Point mutations in a minibinder against PhoB

The target is the bacterial phosphate regulon transcriptional regulatory protein PhoB.

Target sequence: MTRVLLIDDEPALLESLSYSLEKNGFSPLPATTLAAAQAHLDTGAVDLIVLDLMLPDGDGFSLLEARRASGPRPPLIVLSSRSGEADRVRALESGADDYVVKPFSPREMVARIRAVLRRTSGEDAPSAGRPAPLALDTKARRVTVQGQPLELTRAEFDILALLSSEPGHVFSRSRIIAANWGDGFALSDRTIDSHVKALRRKLGDAGGDPNWIETVRGVGYRLEQSVERS

Starting binder sequence: PSKLEKLINKGIKYYEKLAKEAKKKGLDAEYVVYLNMAVFFKKVKKSTDMSEKEKYELIKQTVKESRAVIKDIKDN

Modelled complex:
């Protein structure tokens, strides 16, 4: 049974969320402080973390940033407020695997937990002889979907190549612009969204899945970790 | 208490009441959303890092989002 560490300073919220997780087949581990959360992590029996950044005994970013220094560790979902866009971007660029905006429904939380677990446990099986669902050759500037060539514009290819450089990581719109077009912000956020829309359509038309590129609401985009192979 | 503090206190009481009613009725999804809102108002009340204007805008946006989430729960 999957063990989910829930870190939030409100005990009533932890209780209600724990009930919802239990009904959906998870084993919740509530913690109201960073110290209590660390005690659970030290046992090594945590499969996923849900972290509220606003805690009484410290900055939740310290837990997130400490994860970056170590090897394999459980995936982490950040709970954030809507006004904390900079904090959401910082968290995701610091290695958070997803985020949930408050207020949220239990259905949304469960769906996010399942999606993150699928991404991090979806080791590409050694299905010898089967073509990769998506493959990029950055030197040749070629992409194939299910072994079939796909023609992309320069912008579409550059976006896909950036996302595929760190599968599962969220890239903000500003980071996509900076990496591909420099620091001048020559392109608007809407222009990036237009390129992603066209890229998704082309992936779907080629027999792939438009959802391989996920929108992270209020932040940017990521490539599904389980689909990527170079 | 300031006009903003009165609004925040009313918000806490309102959402705590809605959470209690939802829990009594077995409306688990609504309960979680209303509890999130009550906790949100309590955290805004305690915050010293935001101006009154910032608090007001955050409240406005968050209440709007909560109504959308509740509507989605009821429609599905």
């Amino acid at each position: 049974m999957t063990r989910v560490l829930l870190i939030d300073d409100e005990p009533a919220l932890l209780e209600s969320l724990s009930y919802s997780l239990e009904k959906n087949g998870f084993s919740p581990l509530p913690a109201t402080t960073l110290a209590a959360a660390q005690a659970h992590l030290d046992t090594g029996a945590v499969d996923l973390i849900v972290l509220d950044l606003m805690l009484p005994d410290g900055d939740g970013f310290s837990l997130l940033e400490a994860r970056r220094a170590s090897g394999p560790r459980p995936p982490l979902i950040v709970l954030s407020s809507r006004s904390g866009e900079a904090d959401r971007v910082r968290a995701l660029e610091s290695g958070a695997d997803d985020y949930v905006v408050k207020p949220f429904s239990p259905r949304e939380m469960v769906a996010r937990i399942r999606a993150v677990l699928r991404r991090t446990s979806g080791e590409d099986a050694p299905s010898a002889g089967r073509p990769a669902p998506l493959a990029l050759d950055t030197k040749a500037r070629r992409v194939t979907v299910q072994g079939q060539p796909l023609e992309l514009t320069r912008a579409e290819f550059d976006i896909l190549a950036l996302l595929s450089s760190e599968p599962g990581h969220v890239f903000s719109r500003s980071r996509i612009i900076a990496a591909n077009w420099g620091d001048g912000f020559a392109l608007s956020d809407r222009t990036i969204d237009s390129h992603v829309k066209a890229l998704r359509r082309k992936l779907g038309d080629a027999g792939g899945d438009p959802n391989w590129i996920e929108t992270v609401r209020g932040v940017g985009y990521r490539l599904e970790q389980s689909v990527e192979r170079s | 208490p300031s006009k903003l503090e009165k609004l925040i206190n009313k918000g806490i009481k309102y959402y705590e009441k809605l959470a209690k009613e939802a829990k009594k009725k077995g409306l688990d999804a609504e309960y979680v959303v209303y509890l999130n809102m009550a906790v949100f108002f309590k955290k805004v009340k305690k915050s010293t890092d935001m101006s009154e204007k910032e608090k007001y805008e955050l409240i406005k946006q968050t209440v709007k989002e909560s109504r959308a989430v509740i509507k989605d729960i009821k429609d599905n």

None of these binders has been made or tested, so every structure and binding effect here is a computed prediction.

The first design carries Glu65→Arg, in binder helix 3, and is predicted to stick to PhoB better than the starting sequence. The glutamate forms a salt bridge with target Arg82. Arginine gives that up, lies against target Val101 and Pro103, and hydrogen bonds to the backbone of Lys102. Binder Val33 and Phe40 also gain contacts, while Leu35 and Leu58 lose some. A long basic side chain reaching this stretch of PhoB seems to be worth more than the original charge pair. This design becomes the parent sequence.

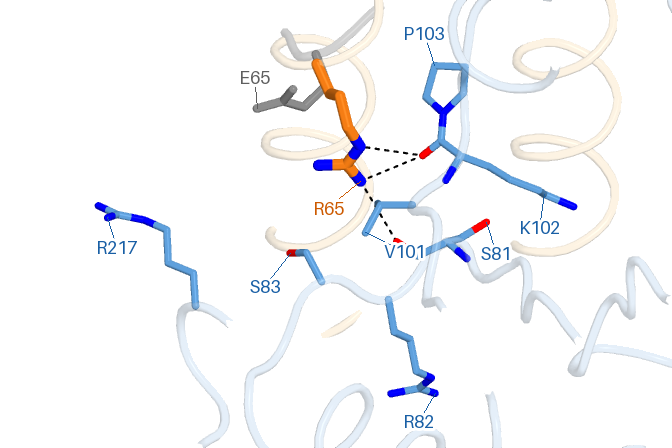
Glu65→Arg, with the old side chain in gray, the new one in orange, and target residues including Arg82, Val101, Lys102 and Pro103 in blue. Here and below, any dashes link polar atoms that lie close in one sampled model; the description keeps to bonds found in a majority of the models.

With Val32→Phe added in helix 2, predicted binding is greatly enhanced. Valine reaches only target Pro106, whereas the phenyl ring also meets Leu13, Leu17 and Phe104. Binder Leu35 and Val39 settle against target Leu13 too, although the salt bridge from binder Asp28 to target Lys23 disappears. The ring probably fills a hydrophobic patch that valine is too small to cover. The mutation joins the parent sequence.

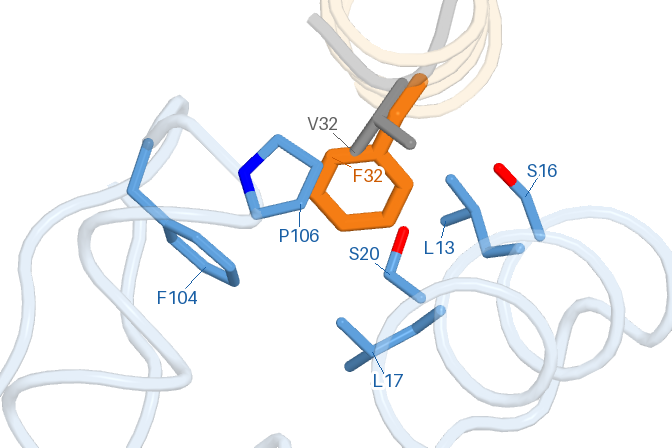
Val32→Phe among target Leu13, Leu17, Phe104 and Pro106.

The binder bearing Ile73→Val, in helix 3, is expected to engage PhoB about as tightly as the parent sequence does. Isoleucine rests on target Ser105, which the shorter valine only grazes, suggesting that this contact contributes little. Ile73 stays.

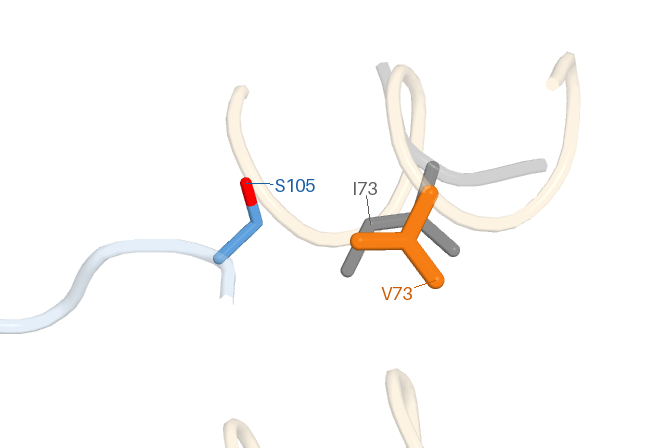
Ile73→Val beside target Ser105.

For Asn36→Gln, in helix 2, the computed effect on binding is favorable. Both amides touch target Leu13 and Pro103, but glutamine also reaches Phe104 and hydrogen bonds to its backbone. The extra methylene likely brings the amide within range of a polar partner in otherwise greasy surroundings. Gln36 is carried forward alongside Arg65 and Phe32.

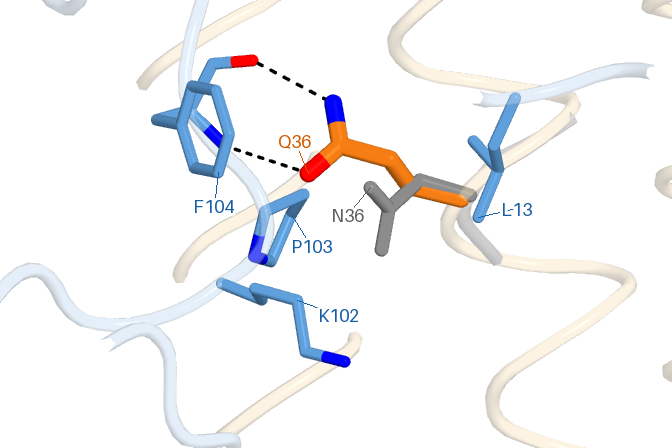
Asn36→Gln with target Leu13, Lys102, Pro103 and Phe104.

The Ile73→Thr design is predicted to stick as well as the parent sequence. Like valine, threonine hardly reaches target Ser105, so this position appears to accept a smaller side chain whether polar or not. The mutation is not kept.

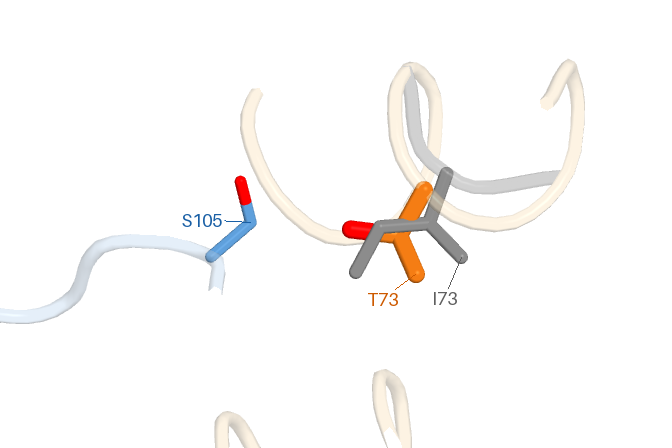
Ile73→Thr beside target Ser105.

In the presence of Met50→Glu, in a binder loop, modelled binding appears essentially unaffected. Methionine only brushes target Arg82, while glutamate sits against it and forms a salt bridge. The cost of stripping water from both charges may cancel their attraction. Met50 remains.

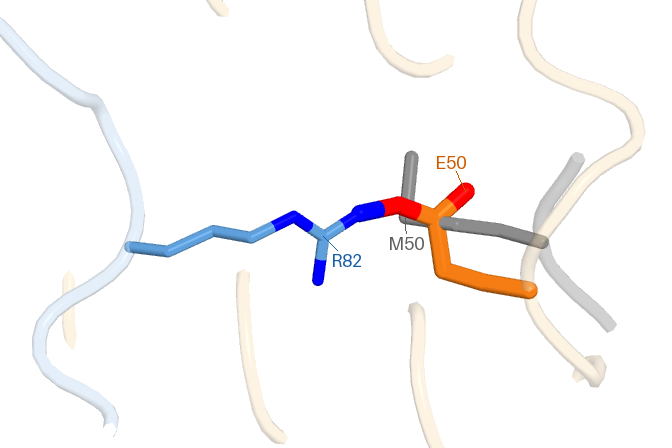
Met50→Glu near target Arg82.

With Leu58→Arg in helix 3, the binder is expected to hold on about as tightly as the parent sequence. Leucine makes glancing contact with target Ser81. Arginine lies against target Arg82, bringing like charges together, and binder Lys43 loses its salt bridge to target Asp52. The added packing may offset these costs. Leu58 is retained.

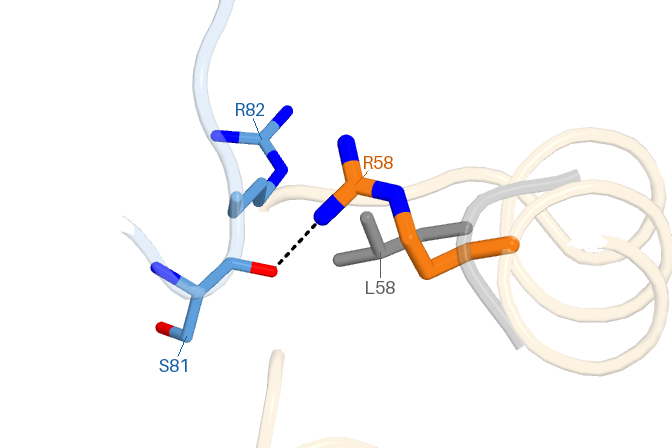
Leu58→Arg with target Ser81 and Arg82.

The predicted effect of Lys43→Arg, in helix 2, is neutral. Lysine pairs with target Asp9 and Asp52 and hydrogen bonds to the Met54 backbone. Arginine trades that hydrogen bond for a salt bridge to Asp8, and both sit near the positive charge of target Lys102. Binder Asp72 and Asn76 also let go of target Arg107. Either cation seems to suit this acidic cluster, and Lys43 stays.

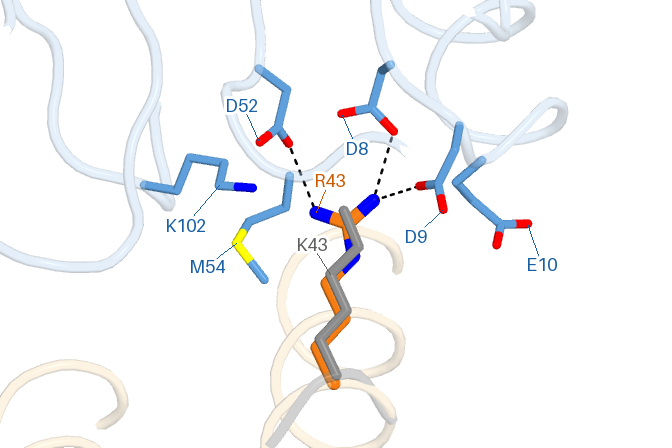
Lys43→Arg with target Asp8, Asp9, Asp52, Met54 and Lys102.

The binder bearing Gln36→Val is predicted to stick worse than the parent sequence. Valine still touches target Leu13 and Pro103 and picks up Lys102, but it loses Phe104, and its side chain cannot hydrogen bond. The missing link to the Phe104 backbone is the likely cause, so the parent keeps glutamine.

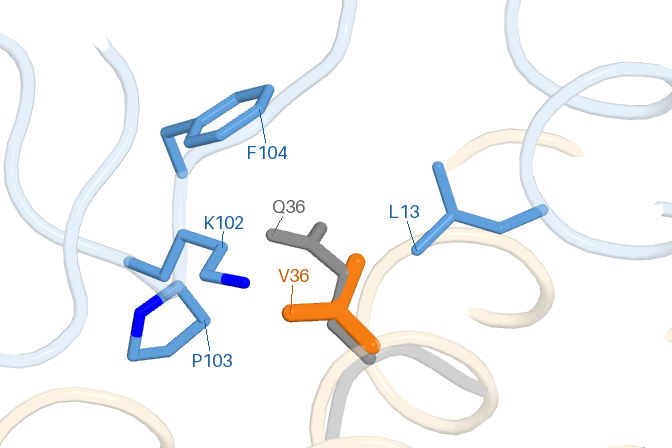
Gln36→Val with target Leu13, Lys102, Pro103 and Phe104.

With Phe40→Leu in helix 2, computed binding looks much the same. Either side chain rests on target Ser81, so an aromatic ring seems unnecessary here. Elsewhere, binder Leu58 and Gln61 gain contacts with target Ser81 and Ser83 respectively, while binder Asp28 leaves target Tyr19. Phe40 remains.

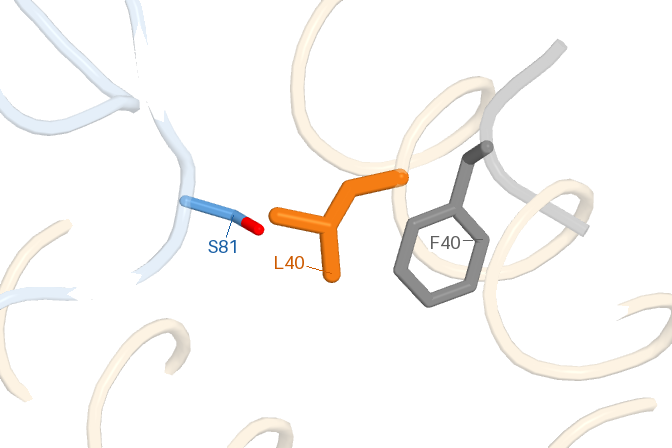
Phe40→Leu beside target Ser81.

The design with Val69→Tyr, in helix 3, is expected to engage PhoB far less tightly than the parent sequence does. Valine fits against target Phe104 and Ser105. Tyrosine keeps those partners, adds Pro103 and hydrogen bonds to Glu108. However, binder Val33 and Arg65 come off target Pro103, and binder Ile73 comes off target Ser105. The bulky ring probably makes room for itself at the expense of the surrounding interface. Val69 stays.

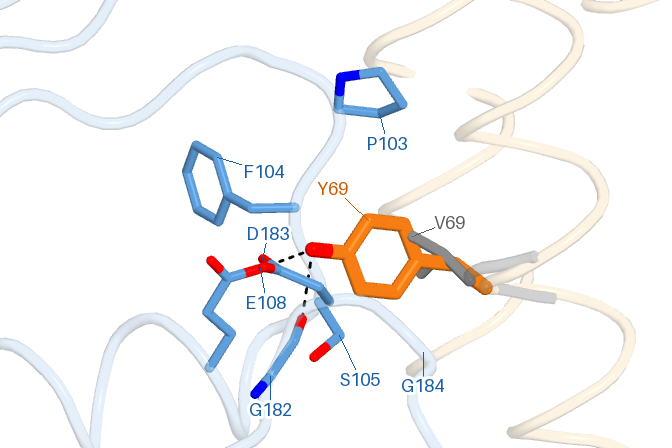
Val69→Tyr, with the old binder overlaid on the new pose, near target Pro103, Phe104, Ser105 and Glu108.

For Gln61→Met, also in helix 3, the prediction is neutral. Glutamine skims target Ser83 and methionine skims Arg82, so neither seems close enough to matter much. The parent sequence is unchanged.

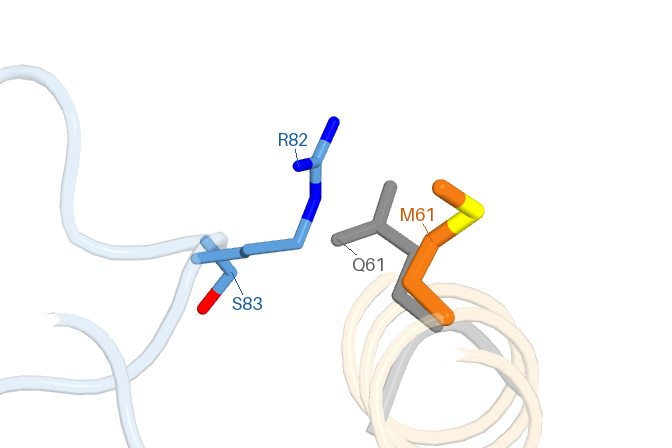
Gln61→Met with target Arg82 and Ser83.

The binder carrying Met37→Leu, in helix 2, is modelled as sticking about as well as the parent sequence. Both hydrophobic side chains lean on target Pro103 and apparently do the same job. Binder Gln61 gains a hydrogen bond to target Ser83, while binder Asp28 loses touch with target Tyr19. Met37 is retained.

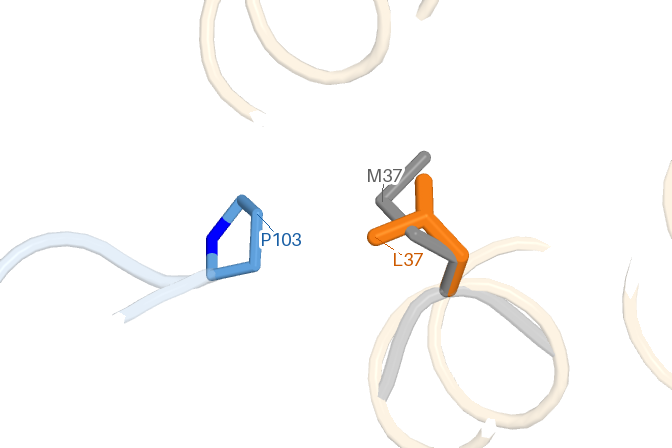
Met37→Leu beside target Pro103, with the old binder overlaid on the new pose.

In the presence of the loop mutation Asp49→Glu, predicted binding appears unaffected. Aspartate is only just within reach of target Arg82, and glutamate, despite its length, finds no lasting contact. Asp49 stays.

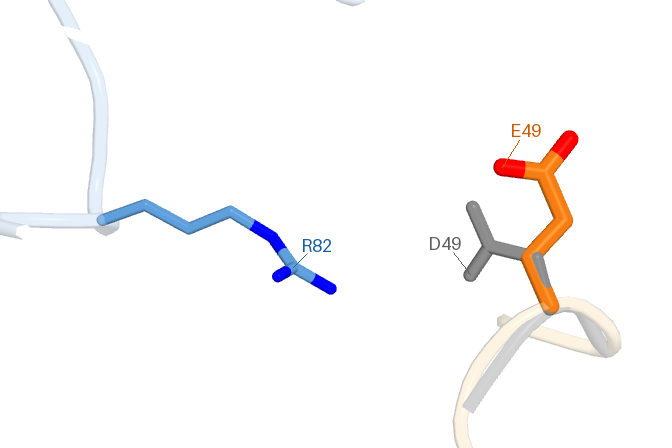
Asp49→Glu shown with target Arg82.

The Gln36→Trp design is expected to engage PhoB much less tightly than the parent sequence. The indole keeps target Leu13 and Pro103 and adds Ser81 and Lys102, but loses both the packing and the backbone hydrogen bond at Phe104. Asparagine and valine miss Phe104 too, which supports its importance, and tryptophan's bulk may add a further penalty. Gln36 remains.

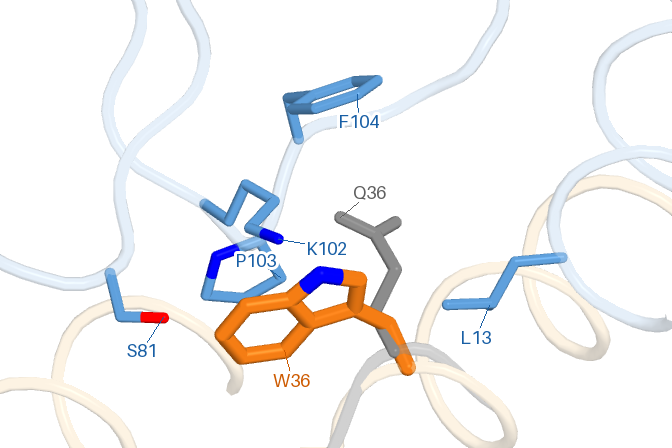
Gln36→Trp among target Leu13, Ser81, Lys102, Pro103 and Phe104.

The computed call on Asp49→Gln is neutral. The faint contact with target Arg82 vanishes, as it does with glutamate, suggesting that neither this contact nor the negative charge counts for much. The mutation is left out.

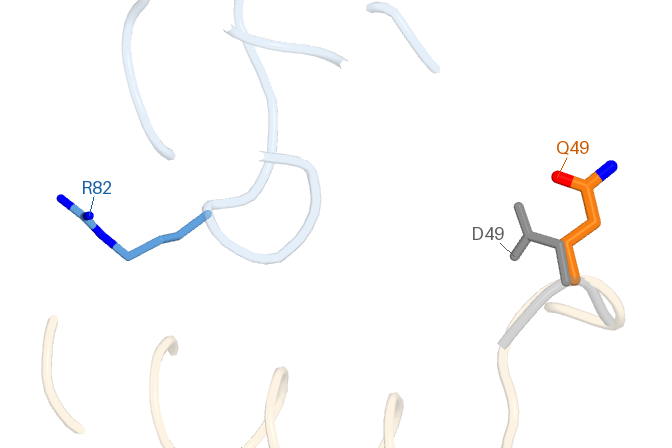
Asp49→Gln shown with target Arg82.

The binder bearing Arg65→Lys is predicted to stick as well as the parent sequence. In the current parent, arginine lies against target Val101 and Pro103. Lysine touches Pro103 and hydrogen bonds to the backbone of both residues, consistent with either long basic side chain suiting this spot. Arg65 is kept.

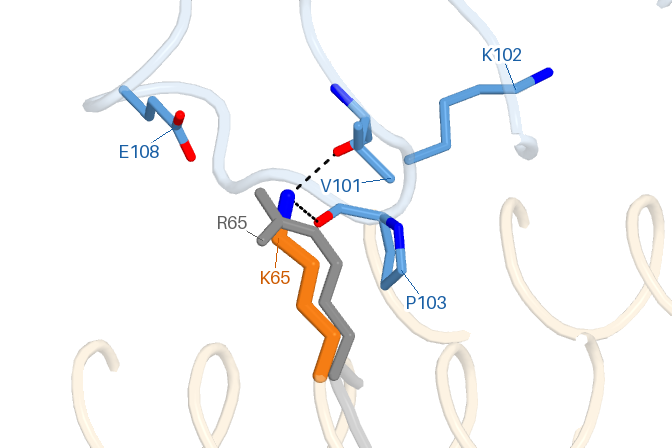
Arg65→Lys with target Val101, Lys102, Pro103 and Glu108.

With Leu58→Phe, modelled binding appears about the same. Where leucine only grazes target Ser81, the ring covers Ser81 and Arg82, though binder Val33 loses its contact with target Pro103. As with arginine at this position, more contact with that target loop brings no net gain, and Leu58 stays.

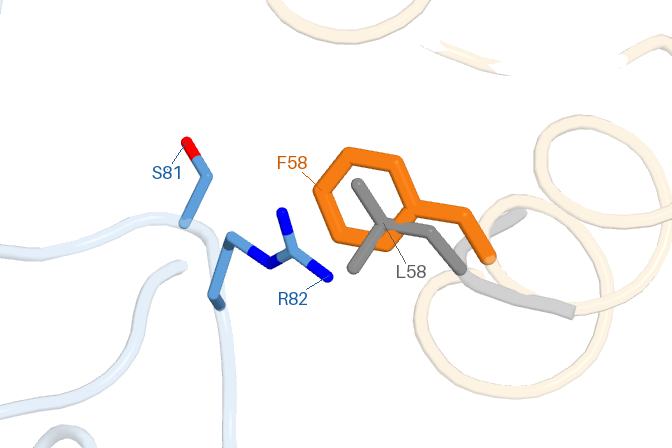
Leu58→Phe with target Ser81 and Arg82.

The best design overall combines Val32→Phe, Asn36→Gln and Glu65→Arg. It is predicted to bind far better than the starting sequence, and its interface is modelled with confidence.

Final binder sequence: PSKLEKLINKGIKYYEKLAKEAKKKGLDAEYFVYLQMAVFFKKVKKSTDMSEKEKYELIKQTVKRSRAVIKDIKDN

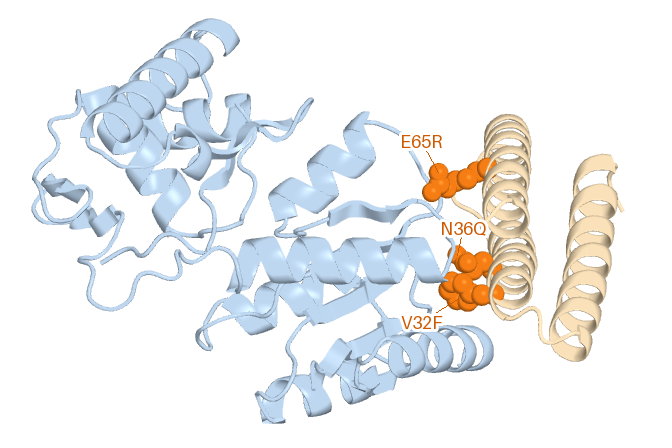
The whole final complex, with PhoB in pale blue, the binder in pale orange, and the mutated side chains Phe32, Gln36 and Arg65 as orange spheres.

The predictions favor a binder whose helices 2 and 3 fit closely around target Leu13, Leu17 and the stretch from Val101 to Pro106. On the binder, that means a large hydrophobic ring such as phenylalanine at 32, glutamine at 36 to reach the target's Phe104 backbone, and arginine or lysine rather than glutamate at 65. Compact valine suits position 69, and either lysine or arginine at 43 can face the target's aspartates.

The predictions argue against tyrosine at 69 and against side chains at 36 that give up the backbone hydrogen bond, even when they make new contacts. The mutations tried at binder positions 37, 40, 49, 50, 58, 61 and 73 make little difference, and extra packing or a salt bridge along the target's Ser81 to Ser83 loop brings no predicted benefit.